Researcher: The target is a bacterial protein, the phage ABA sandwich domain-containing protein: MITDRELLELAAKTVGVNGQYFWNIDDAGIETEGGRVWNPLSDDGDALRLAVTLRFRVSTPTAGVRYGERAVAESQDRPHGVFSNCGDEALDKADPLAATRRAIVRAAAEIGKTMPS

The starting binder is a nanobody: QVQLQESGGGLVQPGGSLRLSCAASGFTIRNTVMSWVRQAPGEGREWVSSILGNGGITYYADSVKGRFTIARDNVKNTLYLLMDSLKSDDTAVYYCARVDMASGDLFSSWGQGTQVTVSS

In silico complex, binder last:
Amino acid sequence: MITDRELLELAAKTVGVNGQYFWNIDDAGIETEGGRVWNPLSDDGDALRLAVTLRFRVSTPTAGVRYGERAVAESQDRPHGVFSNCGDEALDKADPLAATRRAIVRAAAEIGKTMPS
Amino acid sequence: QVQLQESGGGLVQPGGSLRLSCAASGFTIRNTVMSWVRQAPGEGREWVSSILGNGGITYYADSVKGRFTIARDNVKNTLYLLMDSLKSDDTAVYYCARVDMASGDLFSSWGQGTQVTVSS
Repeated sequence: MITDRELLELAAKTVGVNGQYFWNIDDAGIETEGGRVWNPLSDDGDALRLAVTLRFRVSTPTAGVRYGERAVAESQDRPHGVFSNCGDEALDKADPLAATRRAIVRAAAEIGKTMPS
Repeated sequence: QVQLQESGGGLVQPGGSLRLSCAASGFTIRNTVMSWVRQAPGEGREWVSSILGNGGITYYADSVKGRFTIARDNVKNTLYLLMDSLKSDDTAVYYCARVDMASGDLFSSWGQGTQVTVSS
């Protein structure tokens, strides 16, 4: 089971976000130089920039209103294909924005796992 | 002070080759996503290629795939674009850019550009 911290660290690796994981009662993510906390699990702009940079095709749960519709992020470039949903079908229904962000981050994390240290 | 300086452009015949360079200072390109973007006369900017940080995963626009190669020399802190089989449609000013995940703009820093002209 992979934690949100691990997901963020792997995703940050793909796009060169440098910093330490930070959390407190109000905020969590990778604290960068200048004090900005980067977190594409919770910030729409961070998630969108991540998806664009990695060239993901993104499907939202609401794009086709049917049973089983899932947030999905996938790579368009072969052979480095990745495909990830948000990992929690209940989240797709309860919070489609969070589900979409999570699918993007999980796909980015899969890319991060393949990158040399 | 982040600085990017492109070089290596020129006039070339169709089918020819060029190597563009982008010398970076003020940051380590190993840690960032770097991109090439071009702008033809009278056109908007067109993304050409990107290379991810540490690992060398690369992406290409369909219009250049198979003809262009992006590469990075981490020792020299320099980004390259190797262009083969050049066509007149490749005529443009080529910019290198640093991707900044924390800013509102995707590309936070740009070089001055280098002109590539493909003509017979």

Where does it sit?

Modeller: Across a largely helical surface, where the target's V15, L50, T53 and L54 offer nonpolar contact, with R36, R49, R55 and D77 among the charged residues. All three of the binder's CDR loops take part, along with some framework. Numbering runs sequentially along each chain, without an antibody scheme. Structures and binding effects alike are computed, not measured, and may be mistaken.

Researcher: Does V99Q in the binder weaken or strengthen binding?

Modeller: It is predicted to weaken it. V99, in CDR3, only grazes the target's T53, and with glutamine no reliable bound arrangement emerges. A longer, polar side chain may fit poorly here, though so slight a contact explains little.

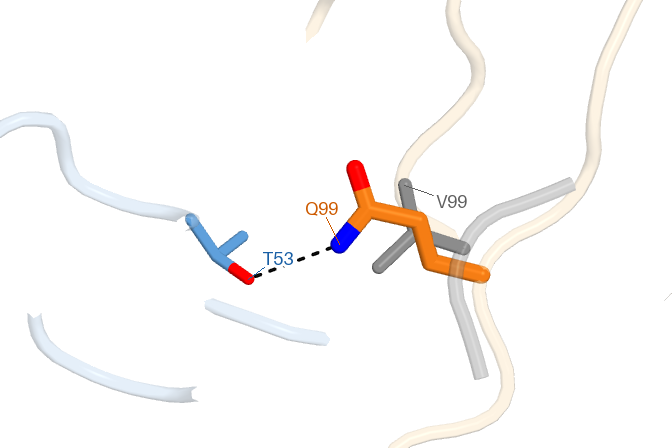
V99Q beside target T53, with the old side chain gray, the new one orange and target residues blue. The close-ups each come from a single predicted structure, whose polar contacts are dashed; the text follows the consensus of the predictions, so the two can differ.

Researcher: Suppose M101Y is introduced. Is binding predicted to drop?

Modeller: Yes, sharply. M101 in CDR3 nestles among the target's V15, V17, R49 and L50, and its backbone hydrogen-bonds to R49. Tyrosine leaves the binder's placement uncertain, perhaps because a rigid ring cannot follow contours that flexible methionine can.

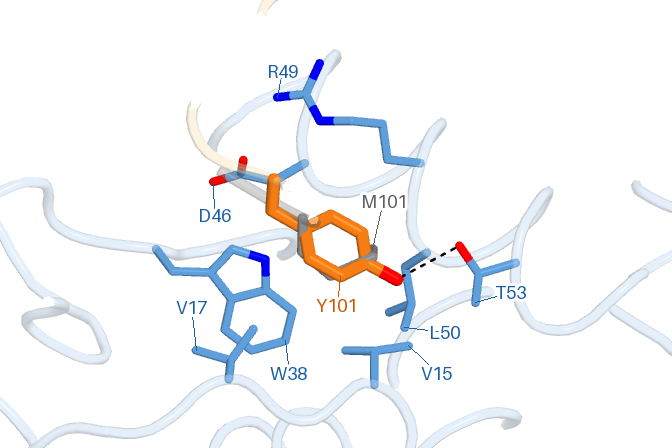
M101Y among target V15, V17, R49 and L50.

Researcher: What does M101W do to affinity?

Modeller: It greatly reduces predicted affinity, and again no dependable complex replaces methionine's contacts. Tryptophan is amply hydrophobic, so both aromatic variants suggest a problem of size and shape.

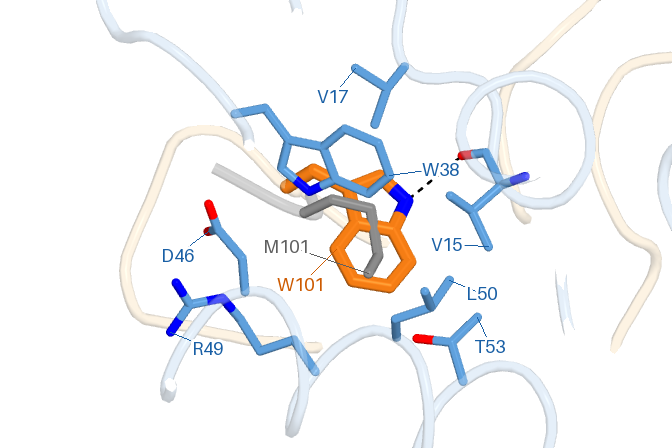
M101W with target V15, V17, W38, R49 and L50.

Researcher: With G53I, is binding tightened or loosened?

Modeller: Loosened, going by the prediction. G53 in CDR2 lightly brushes the target's T14 and M115, while the isoleucine variant has no convincing docked position. Its branched bulk may be more than this spot accepts.

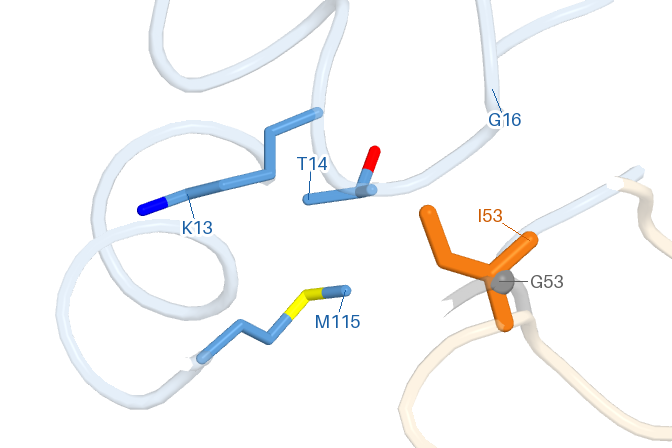
G53I near target K13, T14, G16 and M115.

Researcher: How does G53P affect the thermodynamic favourability of binding?

Modeller: It is predicted to go up a great deal. Proline rests against the target's T14 and V15, and binder L52 gains contact with target M115. The compact ring probably fills space that glycine leaves empty, and may also stiffen the loop in a useful shape. This becomes the baseline.

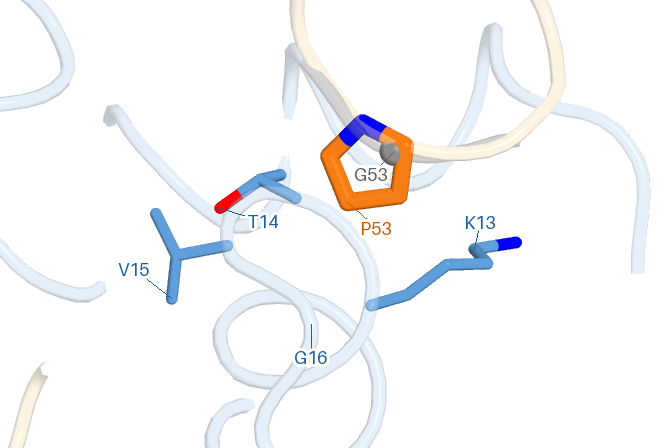
G53P alongside target K13, T14, V15 and G16.

Researcher: Is I57L+F107Y an upgrade?

Modeller: More of a sidegrade, as modelled. I57 in CDR2 touches the target's H80 and M115, whereas leucine keeps only M115. Position 107 in CDR3 makes no lasting contact either way. Binder P53 gains target G16, but binder Y59 and L106 lose target L54 and R49, respectively. Neither change is kept.

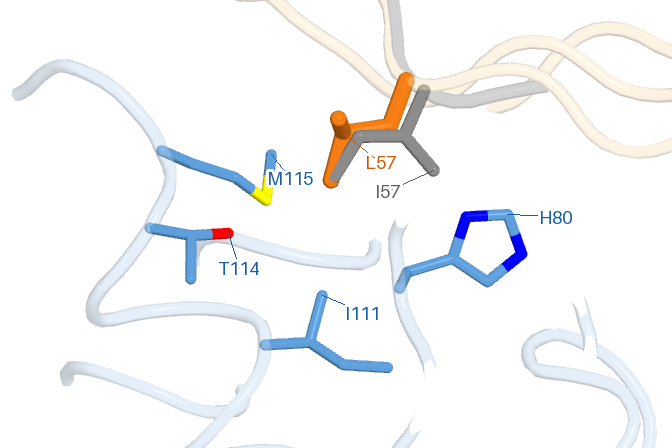
I57L near target H80, I111, T114 and M115.

Researcher: Does P53A+T58Q strengthen binding or weaken it?

Modeller: It weakens predicted binding. Alanine holds on to the target's V15 but loses T14, and position 58 in CDR2 stays out of steady contact. Binder N54 gains a hydrogen bond to the backbone of target K13, apparently without compensating. Losing the proline ring is a plausible cause, but the two changes aren't separated.

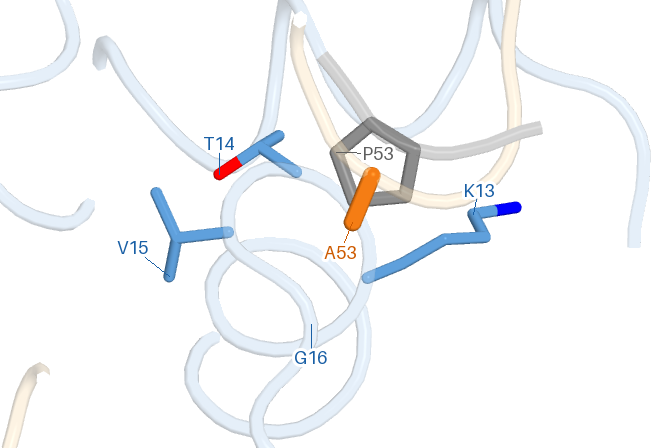
P53A beside target K13, T14, V15 and G16.

Researcher: Assume L52Y is made. Is binding expected to fall?

Modeller: Yes, a long way. L52 in CDR2 lies against the target's L54 and M115, and with tyrosine the complex cannot be placed with confidence. That greasy patch may have trouble accommodating a large ring with a polar tip.

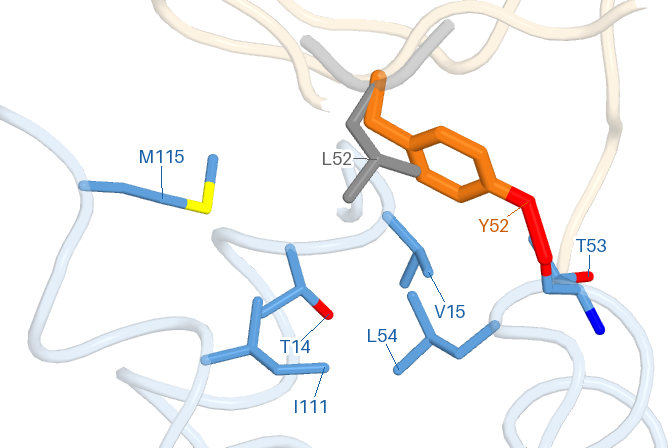
L52Y among target T53, L54, I111 and M115.

Researcher: What happens to affinity with V33T?

Modeller: Computed affinity falls steeply. V33 in CDR1 sits against the target's V15 and T53, while threonine yields no trustworthy bound structure. The two side chains are nearly the same shape, so the likely cost is burying a hydroxyl where a methyl group was.

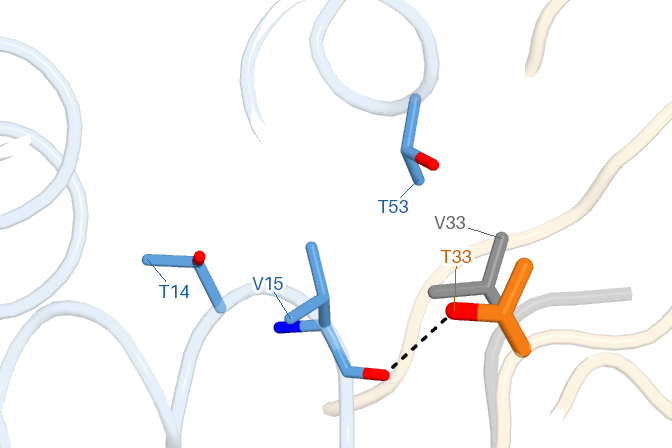
V33T next to target T14, V15 and T53.

Researcher: Is binding tighter or looser with N54G+Y59F?

Modeller: Tighter, by the look of the prediction. In CDR2, glycine gives up N54's faint contact with target P116, and phenylalanine keeps tyrosine's contacts with target L54 and R55. Binder L52 loses target M115. These contacts don't explain the gain; glycine might ease the loop's turn, or shedding polar groups might make water cheaper to displace. Both changes join the baseline.

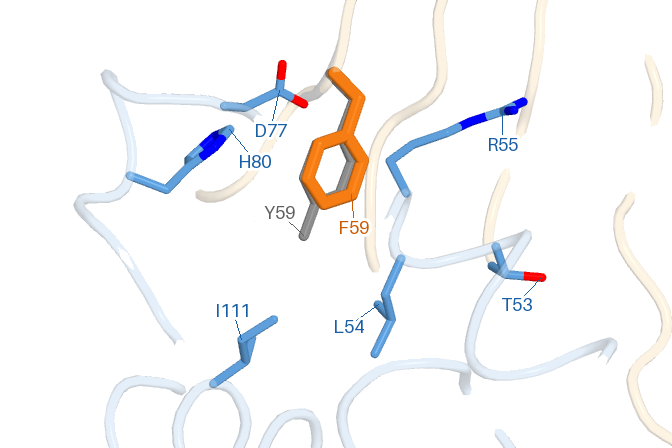
Y59F with target L54, R55 and D77.

Researcher: How is the favourability of binding affected by N31T+F59H?

Modeller: It is predicted to go down heavily. Position 31 in CDR1 skims the target's G16 and N18 before and after. Histidine at 59 keeps target R55 but trades L54 for D77, and the binder's framework K65 loses its salt bridge to D77. A smaller, more polar ring may suit this patch poorly, although N31T could contribute.

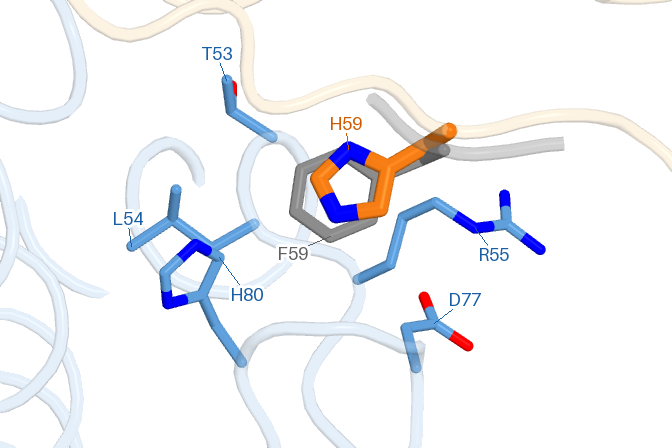
F59H near target L54, R55, D77 and H80.

Researcher: Does A102L count as an upgrade?

Modeller: Yes, a predicted upgrade. A102 in CDR3 hardly reaches the target's R36. Leucine spreads across target T32, R36 and W38, and its backbone hydrogen-bonds to R36. The tryptophan ring and the arginine's carbon chain presumably offer nonpolar surface that alanine is too short to cover. A102L is carried forward.

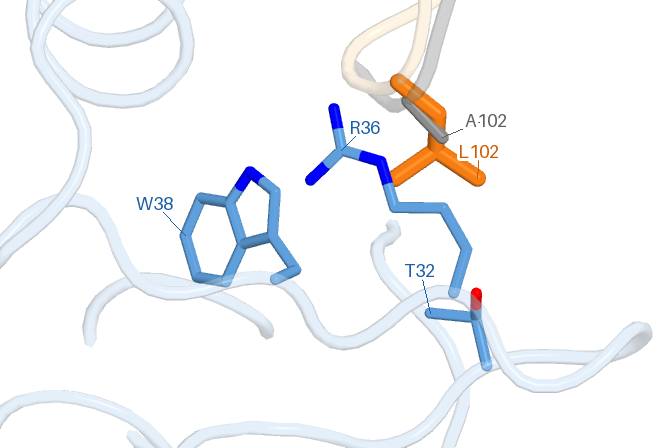
A102L beside target T32, R36 and W38.

Researcher: Does V99Y weaken or strengthen the interaction?

Modeller: It weakens modelled binding. Tyrosine presses on the target's T53, which valine only brushes, so the contacts alone don't account for it. The bulky ring may disturb the base of CDR3.

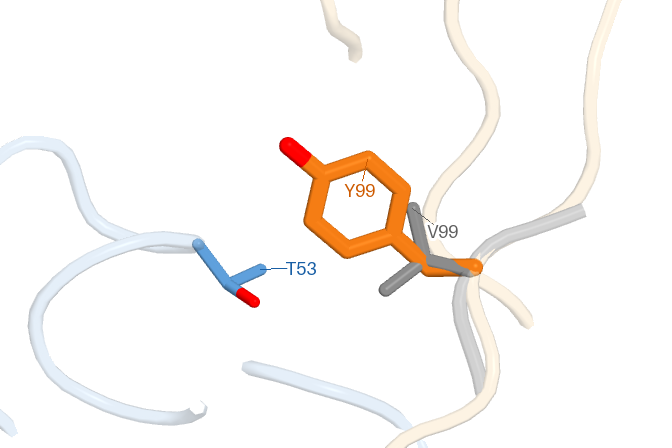
V99Y next to target T53.

Researcher: If V33L+F59Y is introduced, is binding predicted to drop?

Modeller: Yes, by a wide margin. Leucine at 33 meets the same target residues as valine, V15 and T53. F59 touches target L54, R55 and R78 in this baseline; tyrosine keeps only R55 and adds D77. Binder L52 regains target M115. This pair alone cannot show which change is responsible.

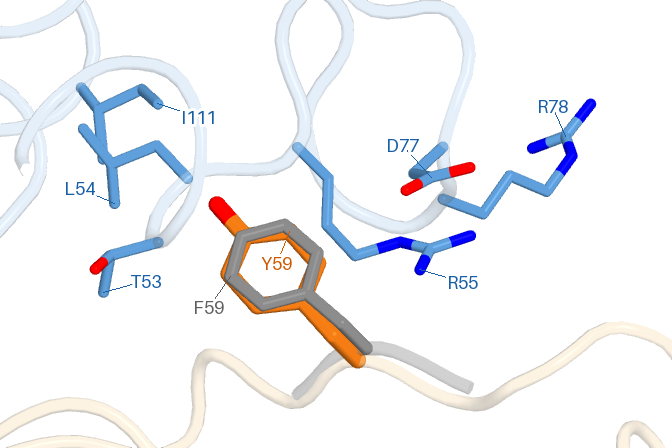
F59Y, as part of V33L+F59Y, near target L54, R55, D77 and R78.

Researcher: What does V33L alone do to affinity?

Modeller: It lowers predicted affinity severely, so it needs no help from F59Y to cause a large loss. The target partners are still V15 and T53, which leaves the reason open. Leucine's extra length may push the surrounding surfaces apart. Taken with threonine, it suggests that both size and polarity are tightly constrained here.

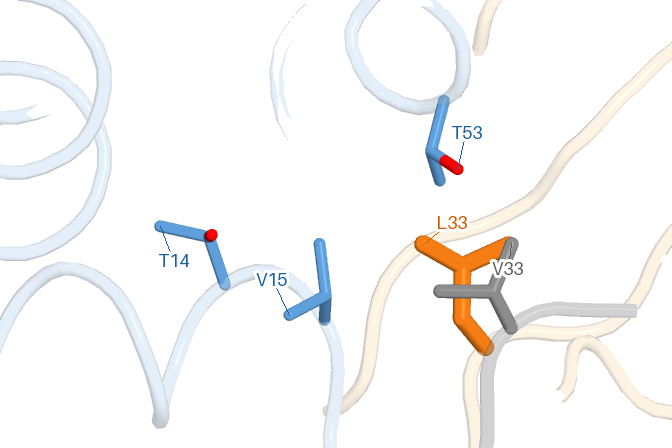
V33L beside target T14, V15 and T53.

Researcher: And with F59Y alone, is binding tightened or loosened?

Modeller: Seemingly neither, as computed. Tyrosine retains the target's L54 and R55 and exchanges R78 for D77. The hydroxyl appears tolerated, which points to V33L in the pair. It also hints that N54G mattered in N54G+Y59F, though that was on a different baseline. F59 stays.

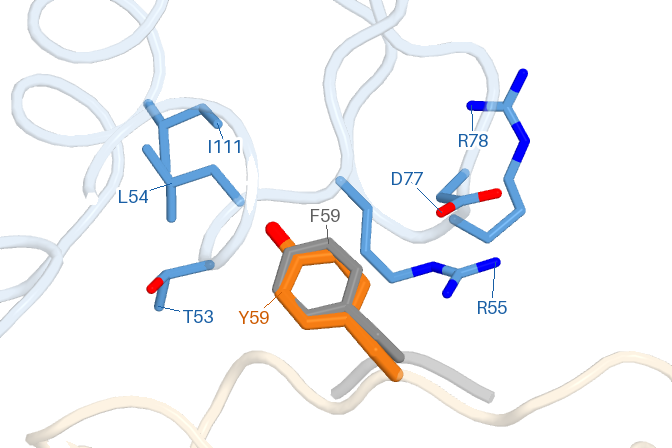
F59Y alone, with target L54, R55, D77 and R78.

Researcher: How does N31S+L52F affect the thermodynamics of binding?

Modeller: Binding is expected to become less favourable. Serine at 31, like asparagine, just skirts the target's G16. Phenylalanine at 52 keeps target L54 and adds T53, but binder P53 comes away from target T14. The ring may be nudging its neighbour out of place, though neither change is isolated.

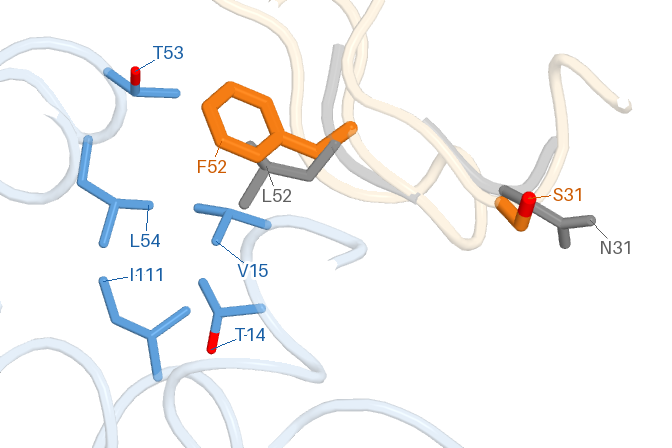
L52F and N31S with target T14, V15, T53 and L54.

Researcher: Is S103G an upgrade?

Modeller: No, a predicted sidegrade. This CDR3 residue hydrogen-bonds to the target's R49 through its backbone, which glycine does too, so the serine side chain seems to add little. The baseline stands.

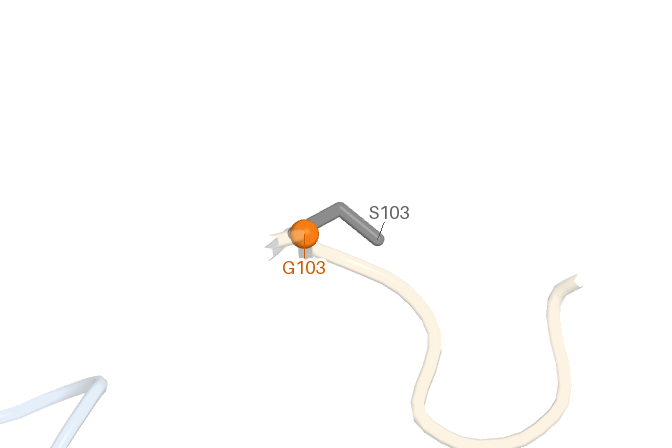
S103G, with no target residue close enough to be drawn.

Researcher: Does S103N weaken or strengthen binding?

Modeller: Neither; predicted binding is steady. Asparagine preserves the same backbone hydrogen bond to target R49, again suggesting that the main chain does the work. Serine stays.

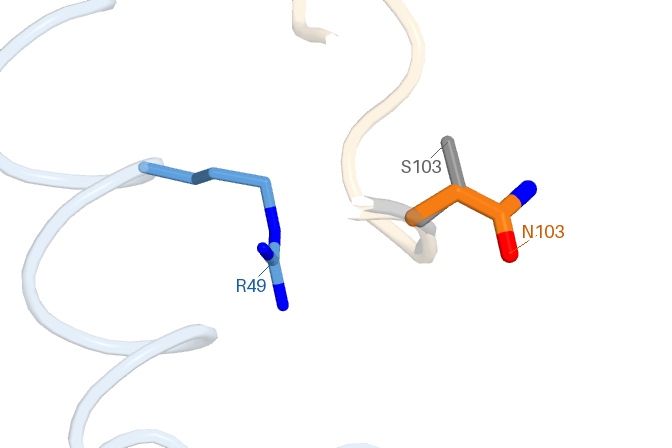
S103N beside target R49.

Researcher: Which design comes out best overall?

Modeller: The one carrying G53P+N54G+Y59F+A102L, which has a confidently modelled interface and is predicted to bind far better than the start: QVQLQESGGGLVQPGGSLRLSCAASGFTIRNTVMSWVRQAPGEGREWVSSILPGGGITFYADSVKGRFTIARDNVKNTLYLLMDSLKSDDTAVYYCARVDMLSGDLFSSWGQGTQVTVSS

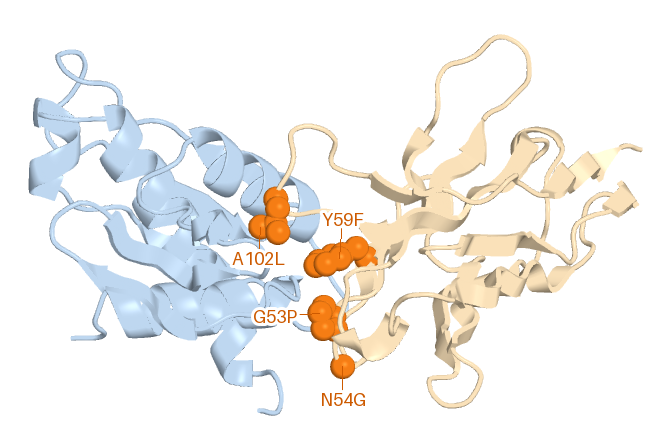
The whole final complex, with the target pale blue, the binder pale orange and side chains that differ from the start as orange spheres.

Researcher: So what does this target want from a binder?

Modeller: The predictions favour closely fitted nonpolar side chains. Around the target's V15, that means a small valine at binder position 33, a compact proline at 53 and a flexible methionine at 101. They also favour leucine at 52 against target L54, leucine at 102 reaching target T32, R36 and W38, and phenylalanine or tyrosine at 59 over target L54 and R55.

Backbone hydrogen bonds tie CDR3 to the target's R36 and R49, while binder W47, I57 and L106 supply further packing. Binder position 103 accepts serine, glycine or asparagine, and glycine at 54 may help without steady contact.

On the binder, the predictions argue against tyrosine or tryptophan at 101, threonine or leucine at 33, isoleucine at 53, glutamine or tyrosine at 99, and tyrosine at 52. Phenylalanine at 52, alanine at 53 and histidine at 59 are suspect too, though seen only in pairs. Extra bulk seems to pay only where the target leaves room and the shape matches.